# A nanobody against AlgF

The binder covers a surface of strands and loops on alginate biosynthesis protein AlgF from Pseudomonas syringae pv. tomato. All structures and binding changes here are computed predictions, not experimental observations.

Target sequence: GDSALYGPTAPKGSTFVRVYNASSAEISASVGNTNLNEVAPLGSTAFSFMPQGDYTAKLGSQSVPVKLASDHYYTLVNNASGKPQLVEEPPFKNKQKSLVRVQNLSDKSLTLKTADGKTEVVNTVAAKGTGEREINPVKVSLALYDGDKKVTDVKPVALERGEAAVLYITGSGSSLSPVWVKPPVATR

Starting nanobody: QWQLVESGGGLVQAGGSLRLSCTASGFTLSSRSMGWYRQTAGNEREWVAFIWFSGIITYADSVKGRFTISRDNAKNTVYLQMNSLKPEDTAVYYCAAAKGFSRRDFHWGQGTPVTVSS

Co-folded model of the target and the binder:
Amino acid sequence: GDSALYGPTAPKGSTFVRVYNASSAEISASVGNTNLNEVAPLGSTAFSFMPQGDYTAKLGSQSVPVKLASDHYYTLVNNASGKPQLVEEPPFKNKQKSLVRVQNLSDKSLTLKTADGKTEVVNTVAAKGTGEREINPVKVSLALYDGDKKVTDVKPVALERGEAAVLYITGSGSSLSPVWVKPPVATR
Amino acid sequence: QWQLVESGGGLVQAGGSLRLSCTASGFTLSSRSMGWYRQTAGNEREWVAFIWFSGIITYADSVKGRFTISRDNAKNTVYLQMNSLKPEDTAVYYCAAAKGFSRRDFHWGQGTPVTVSS
């Protein structure tokens, strides 16, 4: 794998997990004996590594069982309401491009477009679905659309070669919460 | 301030043995996941042997059965016993300590060169 994006080559049998806290309160997070530390509201952790296996994940006062496979990357999402969700995210390995991924955890079908609505950046992603696109390195203004209707602006993202950003969309109805979650870049 | 100091490298004939040591200061290594990596010129560091915080030990396929990782908590030292050395084992060997549970937070030693002559 590419250690610049995810760190040095991991031992055989490793699994990788991070937390995205989509709630309004700081939480403590752990997976088995692996402490993922305190996670600020709308904040996320770097990927932690641990042996593959079955664990209990603790997010604040909630506990959920998770099955974590070798050489797989997961984001454990703490929602404002409802149970935590385990989302598998394939690693991005293309050093010459950037990746934009949309993880749509909302109840709406949404399209990520340039802020002016003229260019689809990621094809329409169904409710509870995932979509992505490899792009050239860019800083771009974006918005989420329901058909032709802009439903919310999205904070600009700037991506360098080999970087990936995942837009996690949580919430429902008129109260969507789109937040970029990026892996740390090893060289920065 | 965390320090890792490797020793025990050198020149050895194929089929020989070396024991690498990595002594930690500024932290207690028994509470950490620890490993040995190696690097040849122009290549990324590659994992060789790893001892998890839980005590689980794993080895790269290329060294399994020949290398043994161990630790001595009283000396705050981790070892790599390298037997049946091959010219392909020639590399700079680095000790790594996980500061947290992220691979991006490894603390590294300065490295100890190993040359295996044919």

Numbering is sequential along each chain, not by an antibody scheme. At the start, the binder's framework lies along target P8 to K12, CDR2 covers target P11 and F49 to P51, and CDR3 reaches target F16, T34, N35, F49 and the N-terminal segment.

## CDR2 at target P11 and F49

Trial 1 is F50V, and the predicted grip on the target loosens sharply. Binder F50 rests against target P11 and F49, whereas the valine variant has no reliable docked position. A short, branched side chain probably cannot span both rings. The starting design is kept.

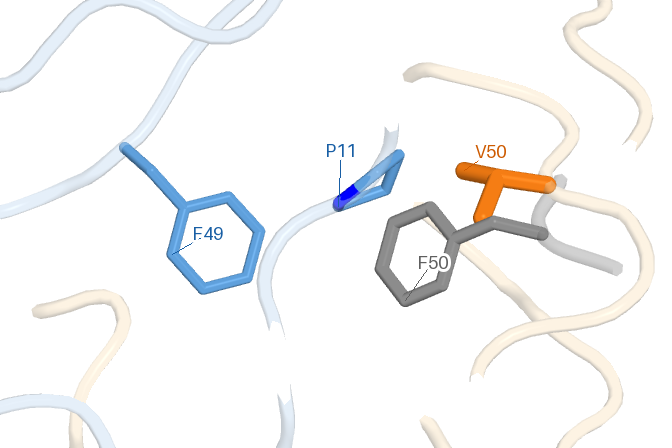
F50V beside target P11 and F49, with the old side chain gray, the new one orange and target residues blue. These views use one predicted model apiece and draw its polar contacts as dashes; the description keeps to bonds found in a majority of the models.

## CDR3 along the strands and N-terminal segment

In trial 2, F101T/R103F is expected to keep about the affinity of the starting design. Binder T101 retains the backbone hydrogen bond with target F49 and trades contact with target N35 for a hydrogen bond to S48. Binder F103 still meets target A10, F16 and F49, but lacks arginine's hydrogen bonds to target Y6, P8 and Y73. Gains and losses may cancel, and neither replacement is kept.

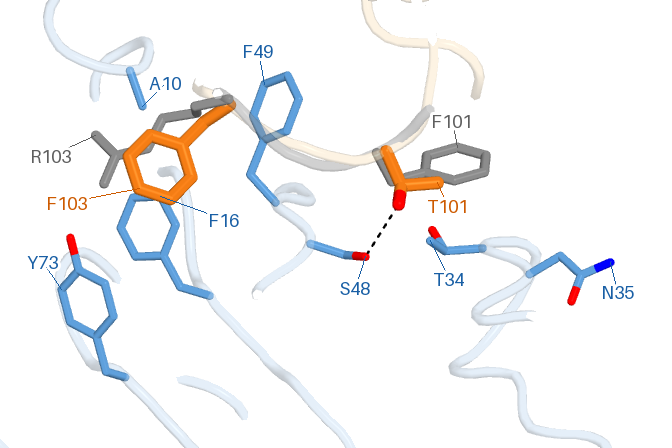
F101T/R103F with target residues including F16, T34, S48, F49 and Y73.

Trial 3, F101M/R104W, is modelled as roughly binding-neutral. Binder M101 gives up phenylalanine's contacts with target T34, N35 and F49. The binder shifts, and its W104 lies against a patch including target A10, F16, F47 and F49, where arginine had instead bonded to the backbone of target A4, L5 and P184. The new aromatic packing plausibly offsets the losses. The starting design remains the best so far.

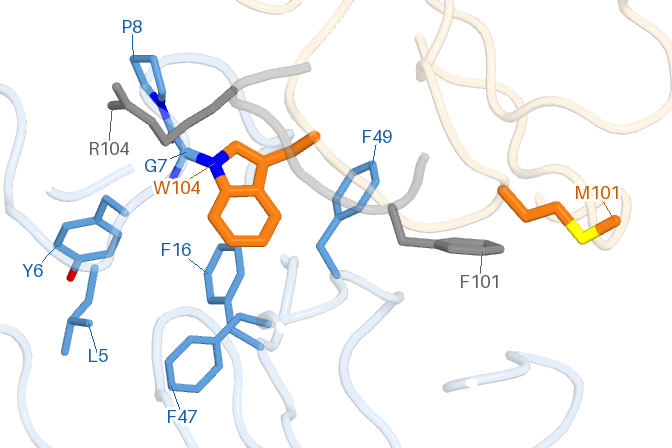
F101M/R104W near target Y6, F16, F47 and F49, with the old binder laid onto the new pose.

## CDR2 around target G13 and P51

Trial 4 sets W52F/T58Y against the starting design, and the predicted advantage goes to the variant. Binder F52 covers target P11, F49, M50 and P51 just as tryptophan does. Binder T58 only grazes target P11 and K12, whereas Y58 lies against target P11, G13 and P51 and hydrogen-bonds to the backbone of G13 and Q52. Tyrosine's reach and hydroxyl seem to suit this site, though the trial does not separate the replacements. Both are carried forward.

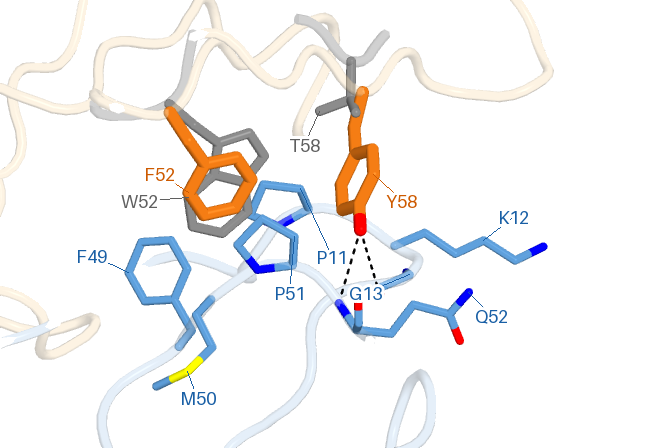
W52F/T58Y with target P11 to G13 and F49 to Q52.

Trial 5, I56F/Y58E/S102Y, is computed to be a strongly affinity-reducing change. No dependable complex emerges. The variant removes the ring of binder Y58, enlarges binder I56 beside target P51, and adds bulk where binder S102 only brushes target A46, F47 and F49. Lost packing or crowding could be responsible, and all three are dropped.

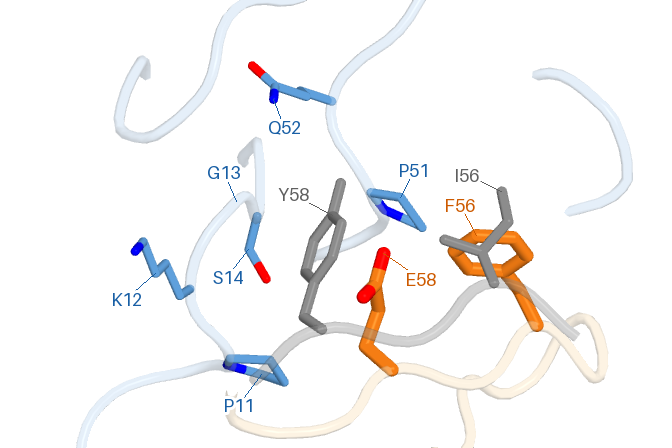
I56F and Y58E near target P11 to S14, P51 and Q52.

With F52I in trial 6, the modelled grip becomes far looser than that of the best design so far. The ring over target P11, F49, M50 and P51 is gone, and the binder cannot be placed with confidence. Isoleucine is also hydrophobic, so the flat face shared by phenylalanine and tryptophan probably matters. Binder F52 stays.

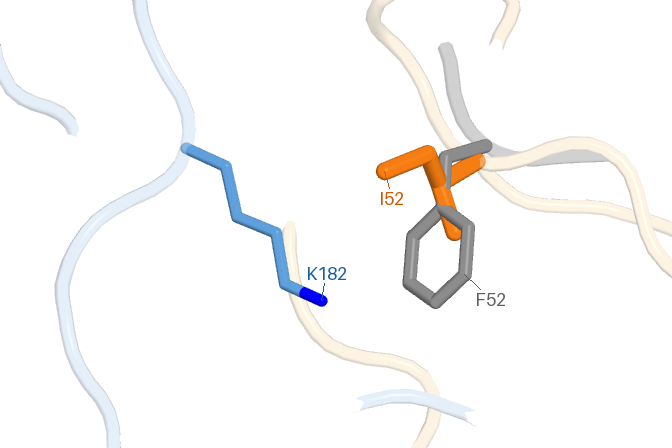
F52I with target K182, the old binder laid onto the new pose.

In trial 7, F53S/I56E/F101P is expected to lose much affinity. Binder S53 no longer reaches target N33, and binder E56 puts a charge against nonpolar target P51. Binder P101 bonds to target S48 but loses the backbone pairing with target F49, consistent with proline's lack of an amide hydrogen. Binder Y58 also loses packing against target P11 and G13. The cause may be shared, and the set is discarded.

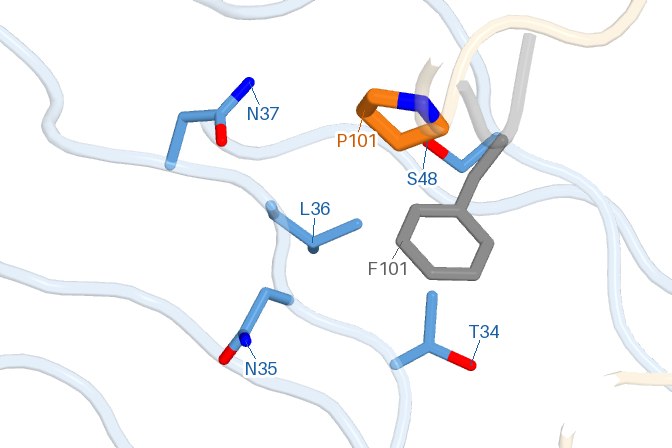
F101P beside target T34 to N37 and S48.

Trial 8, F52L, is a large predicted loss for binding. Phenylalanine's contacts around target P11 and P51 give way to an uncertain placement. Leucine branches differently from isoleucine yet also fares badly, which strengthens the case for keeping an aromatic ring at binder position 52.

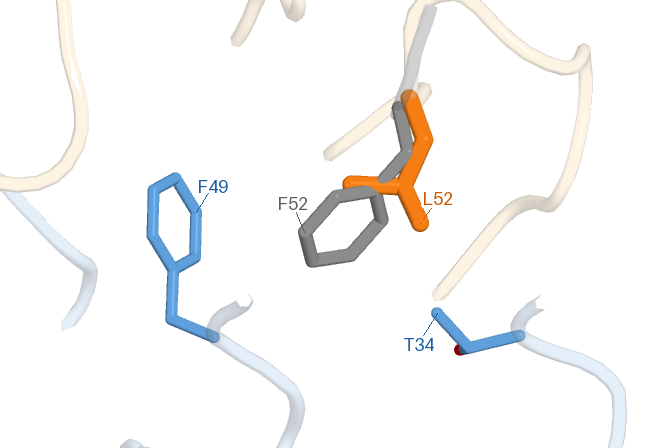
F52L with target T34 and F49, the old binder laid onto the new pose.

Trial 9 compares Y58N with the best design so far, which holds a wide predicted advantage and is retained. The variant finds no convincing binding position. Asparagine can form hydrogen bonds, but is probably too short to bridge target G13 and Q52, and it has no ring to lay against target P11 and P51.

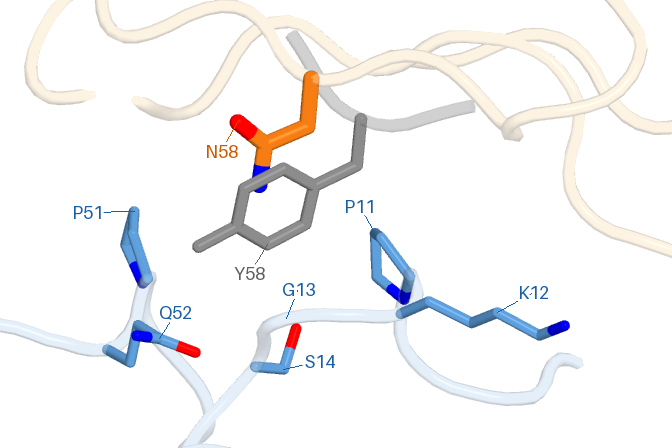
Y58N with target P11 to S14, P51 and Q52.

## The binder's loops around target A10, F16 and F49

Trial 10, S33F/F101N/R103P, sharply reduces predicted affinity. Beforehand, binder S33 has no lasting contact, binder F101 lies against target T34, N35 and S48, and binder R103 meets target A10 and F49. The variant gives no trustworthy complex, so contacts cannot show which replacement is responsible. The set is not adopted.

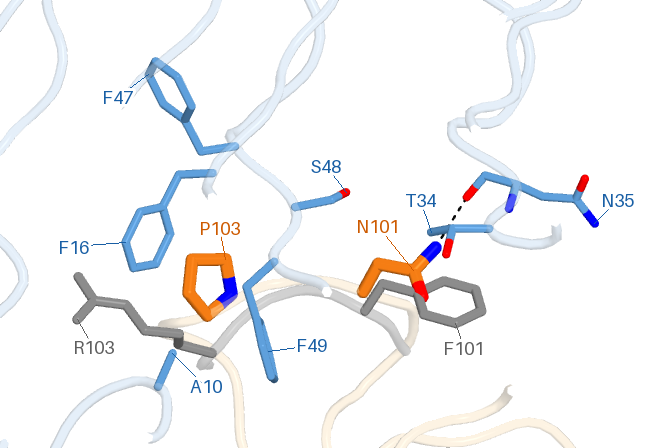
F101N and R103P near target A10, F16, T34, N35 and F47 to F49.

With Y58D/F106Y in trial 11, the computed grip weakens greatly, and the binder's placement is again uncertain. Aspartate puts a short, charged group where binder Y58 covers two target prolines. Binder F106, against target P8 and F49, gains a hydroxyl. Given trial 9, losing the position 58 ring could be enough to explain this. Neither is kept.

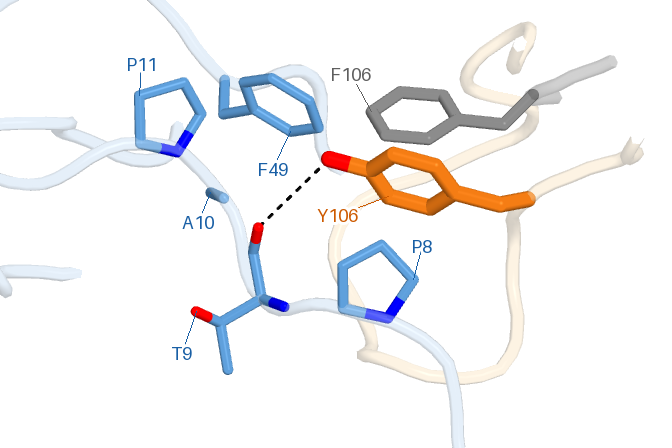
F106Y beside target P8 to P11 and F49.

In trial 12, R103P alone is expected to gain affinity. Binder R103 rests against target A10 and F49 but makes no hydrogen bond to the target in this background. With proline, the binder backbone bonds to that of target A10, and the residue meets target F16 and F49. A compact nonpolar ring seems to suit this aromatic patch and may also steady the loop. R103P is carried forward.

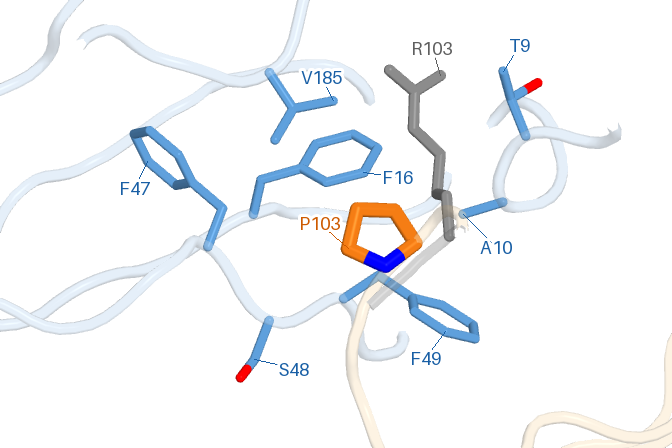
R103P among target residues including A10, F16, F47 and F49.

Trial 13, Y58N/G100Y/F101Y, is predicted to be about binding-neutral. The binder shifts, and its N58 makes only a hydrogen bond to the backbone of target K12. Binder Y100 reaches target A46 and F47, which glycine does not. Binder Y101 leaves target T34 and N35 for A10, F16 and F49, taking over both aromatic contacts from binder P103. The new tyrosines may compensate for Y58N, which is costly alone. The best design so far is unchanged.

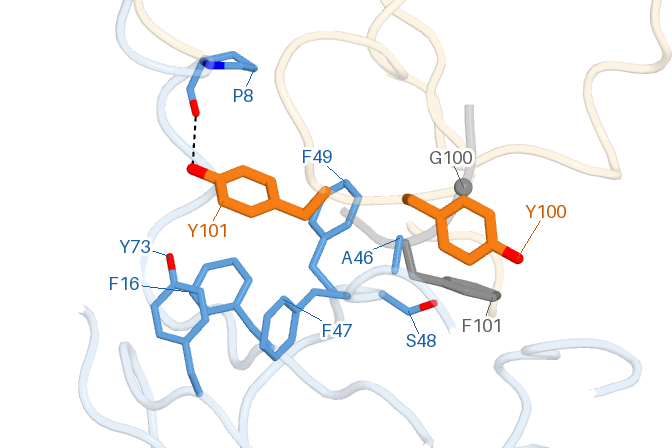
G100Y and F101Y near target P8, F16 and A46 to F49, with the old binder laid onto the new pose.

Trial 14 weighs S33N/K99R/F101N against the best design so far, and the prediction favors the variant. Unlike serine, binder N33 reaches target F49, which binder A98 now touches too. Binder N101 keeps the contacts with target T34 and S48 and the backbone pairing with target F49, and adds a hydrogen bond to the backbone of target N35. Binder position 99 makes no lasting contact before or after. No replacement is isolated, and all three are carried forward.

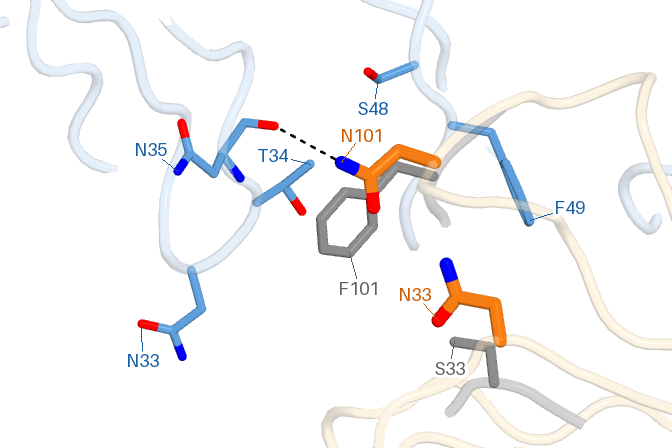
S33N and F101N with target N33, T34, N35, S48 and F49.

Trial 15, F53T/Y58G/F106Y, is modelled as a strongly affinity-reducing change. Binder T53 loses target N33 and only skims target T34, while binder G58 keeps none of tyrosine's contacts. Binder Y106 stays against target F49 but exchanges target T9 for P8. The whole binder shifts, costing N101 its contacts with target T34 and N35. The result fits earlier losses at position 58, though the other replacements may contribute. None is kept.

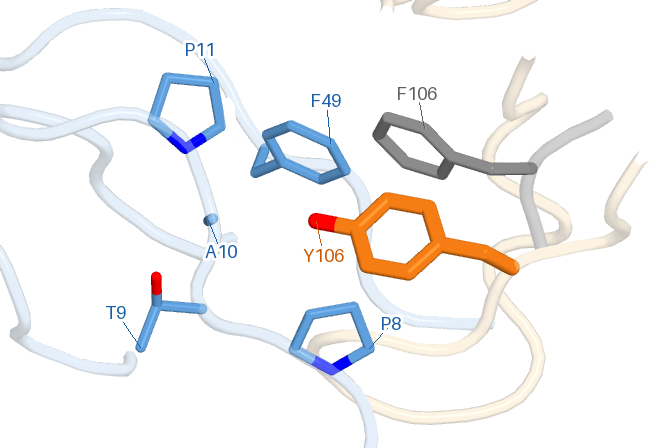
F106Y with target P8, T9, A10, P11 and F49.

## The whole interface

The best design overall comes from trial 14 and carries S33N/W52F/T58Y/K99R/F101N/R103P. It is predicted to bind far better than the start, with a confidently modelled interface.

Final nanobody: QWQLVESGGGLVQAGGSLRLSCTASGFTLSSRNMGWYRQTAGNEREWVAFIFFSGIIYYADSVKGRFTISRDNAKNTVYLQMNSLKPEDTAVYYCAAARGNSPRDFHWGQGTPVTVSS

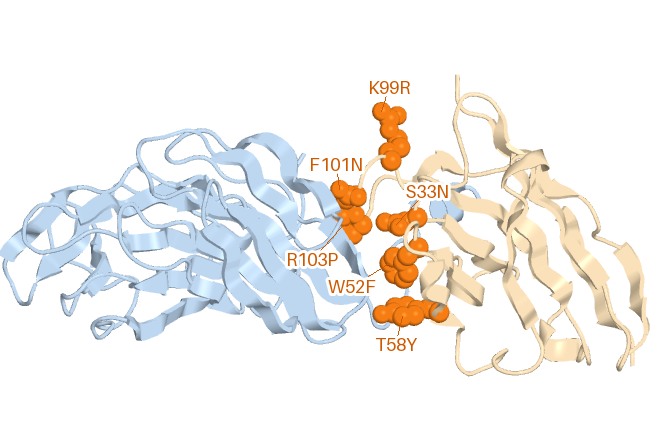
The final complex, with the target pale blue, the binder pale orange and side chains that differ from the start as orange spheres.

The predictions favor aromatic side chains at binder positions 50, 52 and 58, covering target P11, F49 and P51. Phenylalanine serves at the first two, and tyrosine at 58 also reaches the backbone of target G13 and Q52. Binder Y37, W47 and F106 line target T9 to K12, although none is varied alone.

In CDR3, the predictions favor proline at binder position 103, against target F16 and F49, and a residue at binder 101 that pairs with the backbone of target F49. Small polar side chains can do that, as asparagine and threonine show. Asparagine also fits at binder 33. Phenylalanine there is suspect, since its two companions in trial 10 both appear in the best design.

The predictions argue against trading the rings at binder 50 and 52 for branched aliphatic side chains, and against small or acidic residues at 58 without compensating contacts. With less certainty, they also disfavor proline at 101.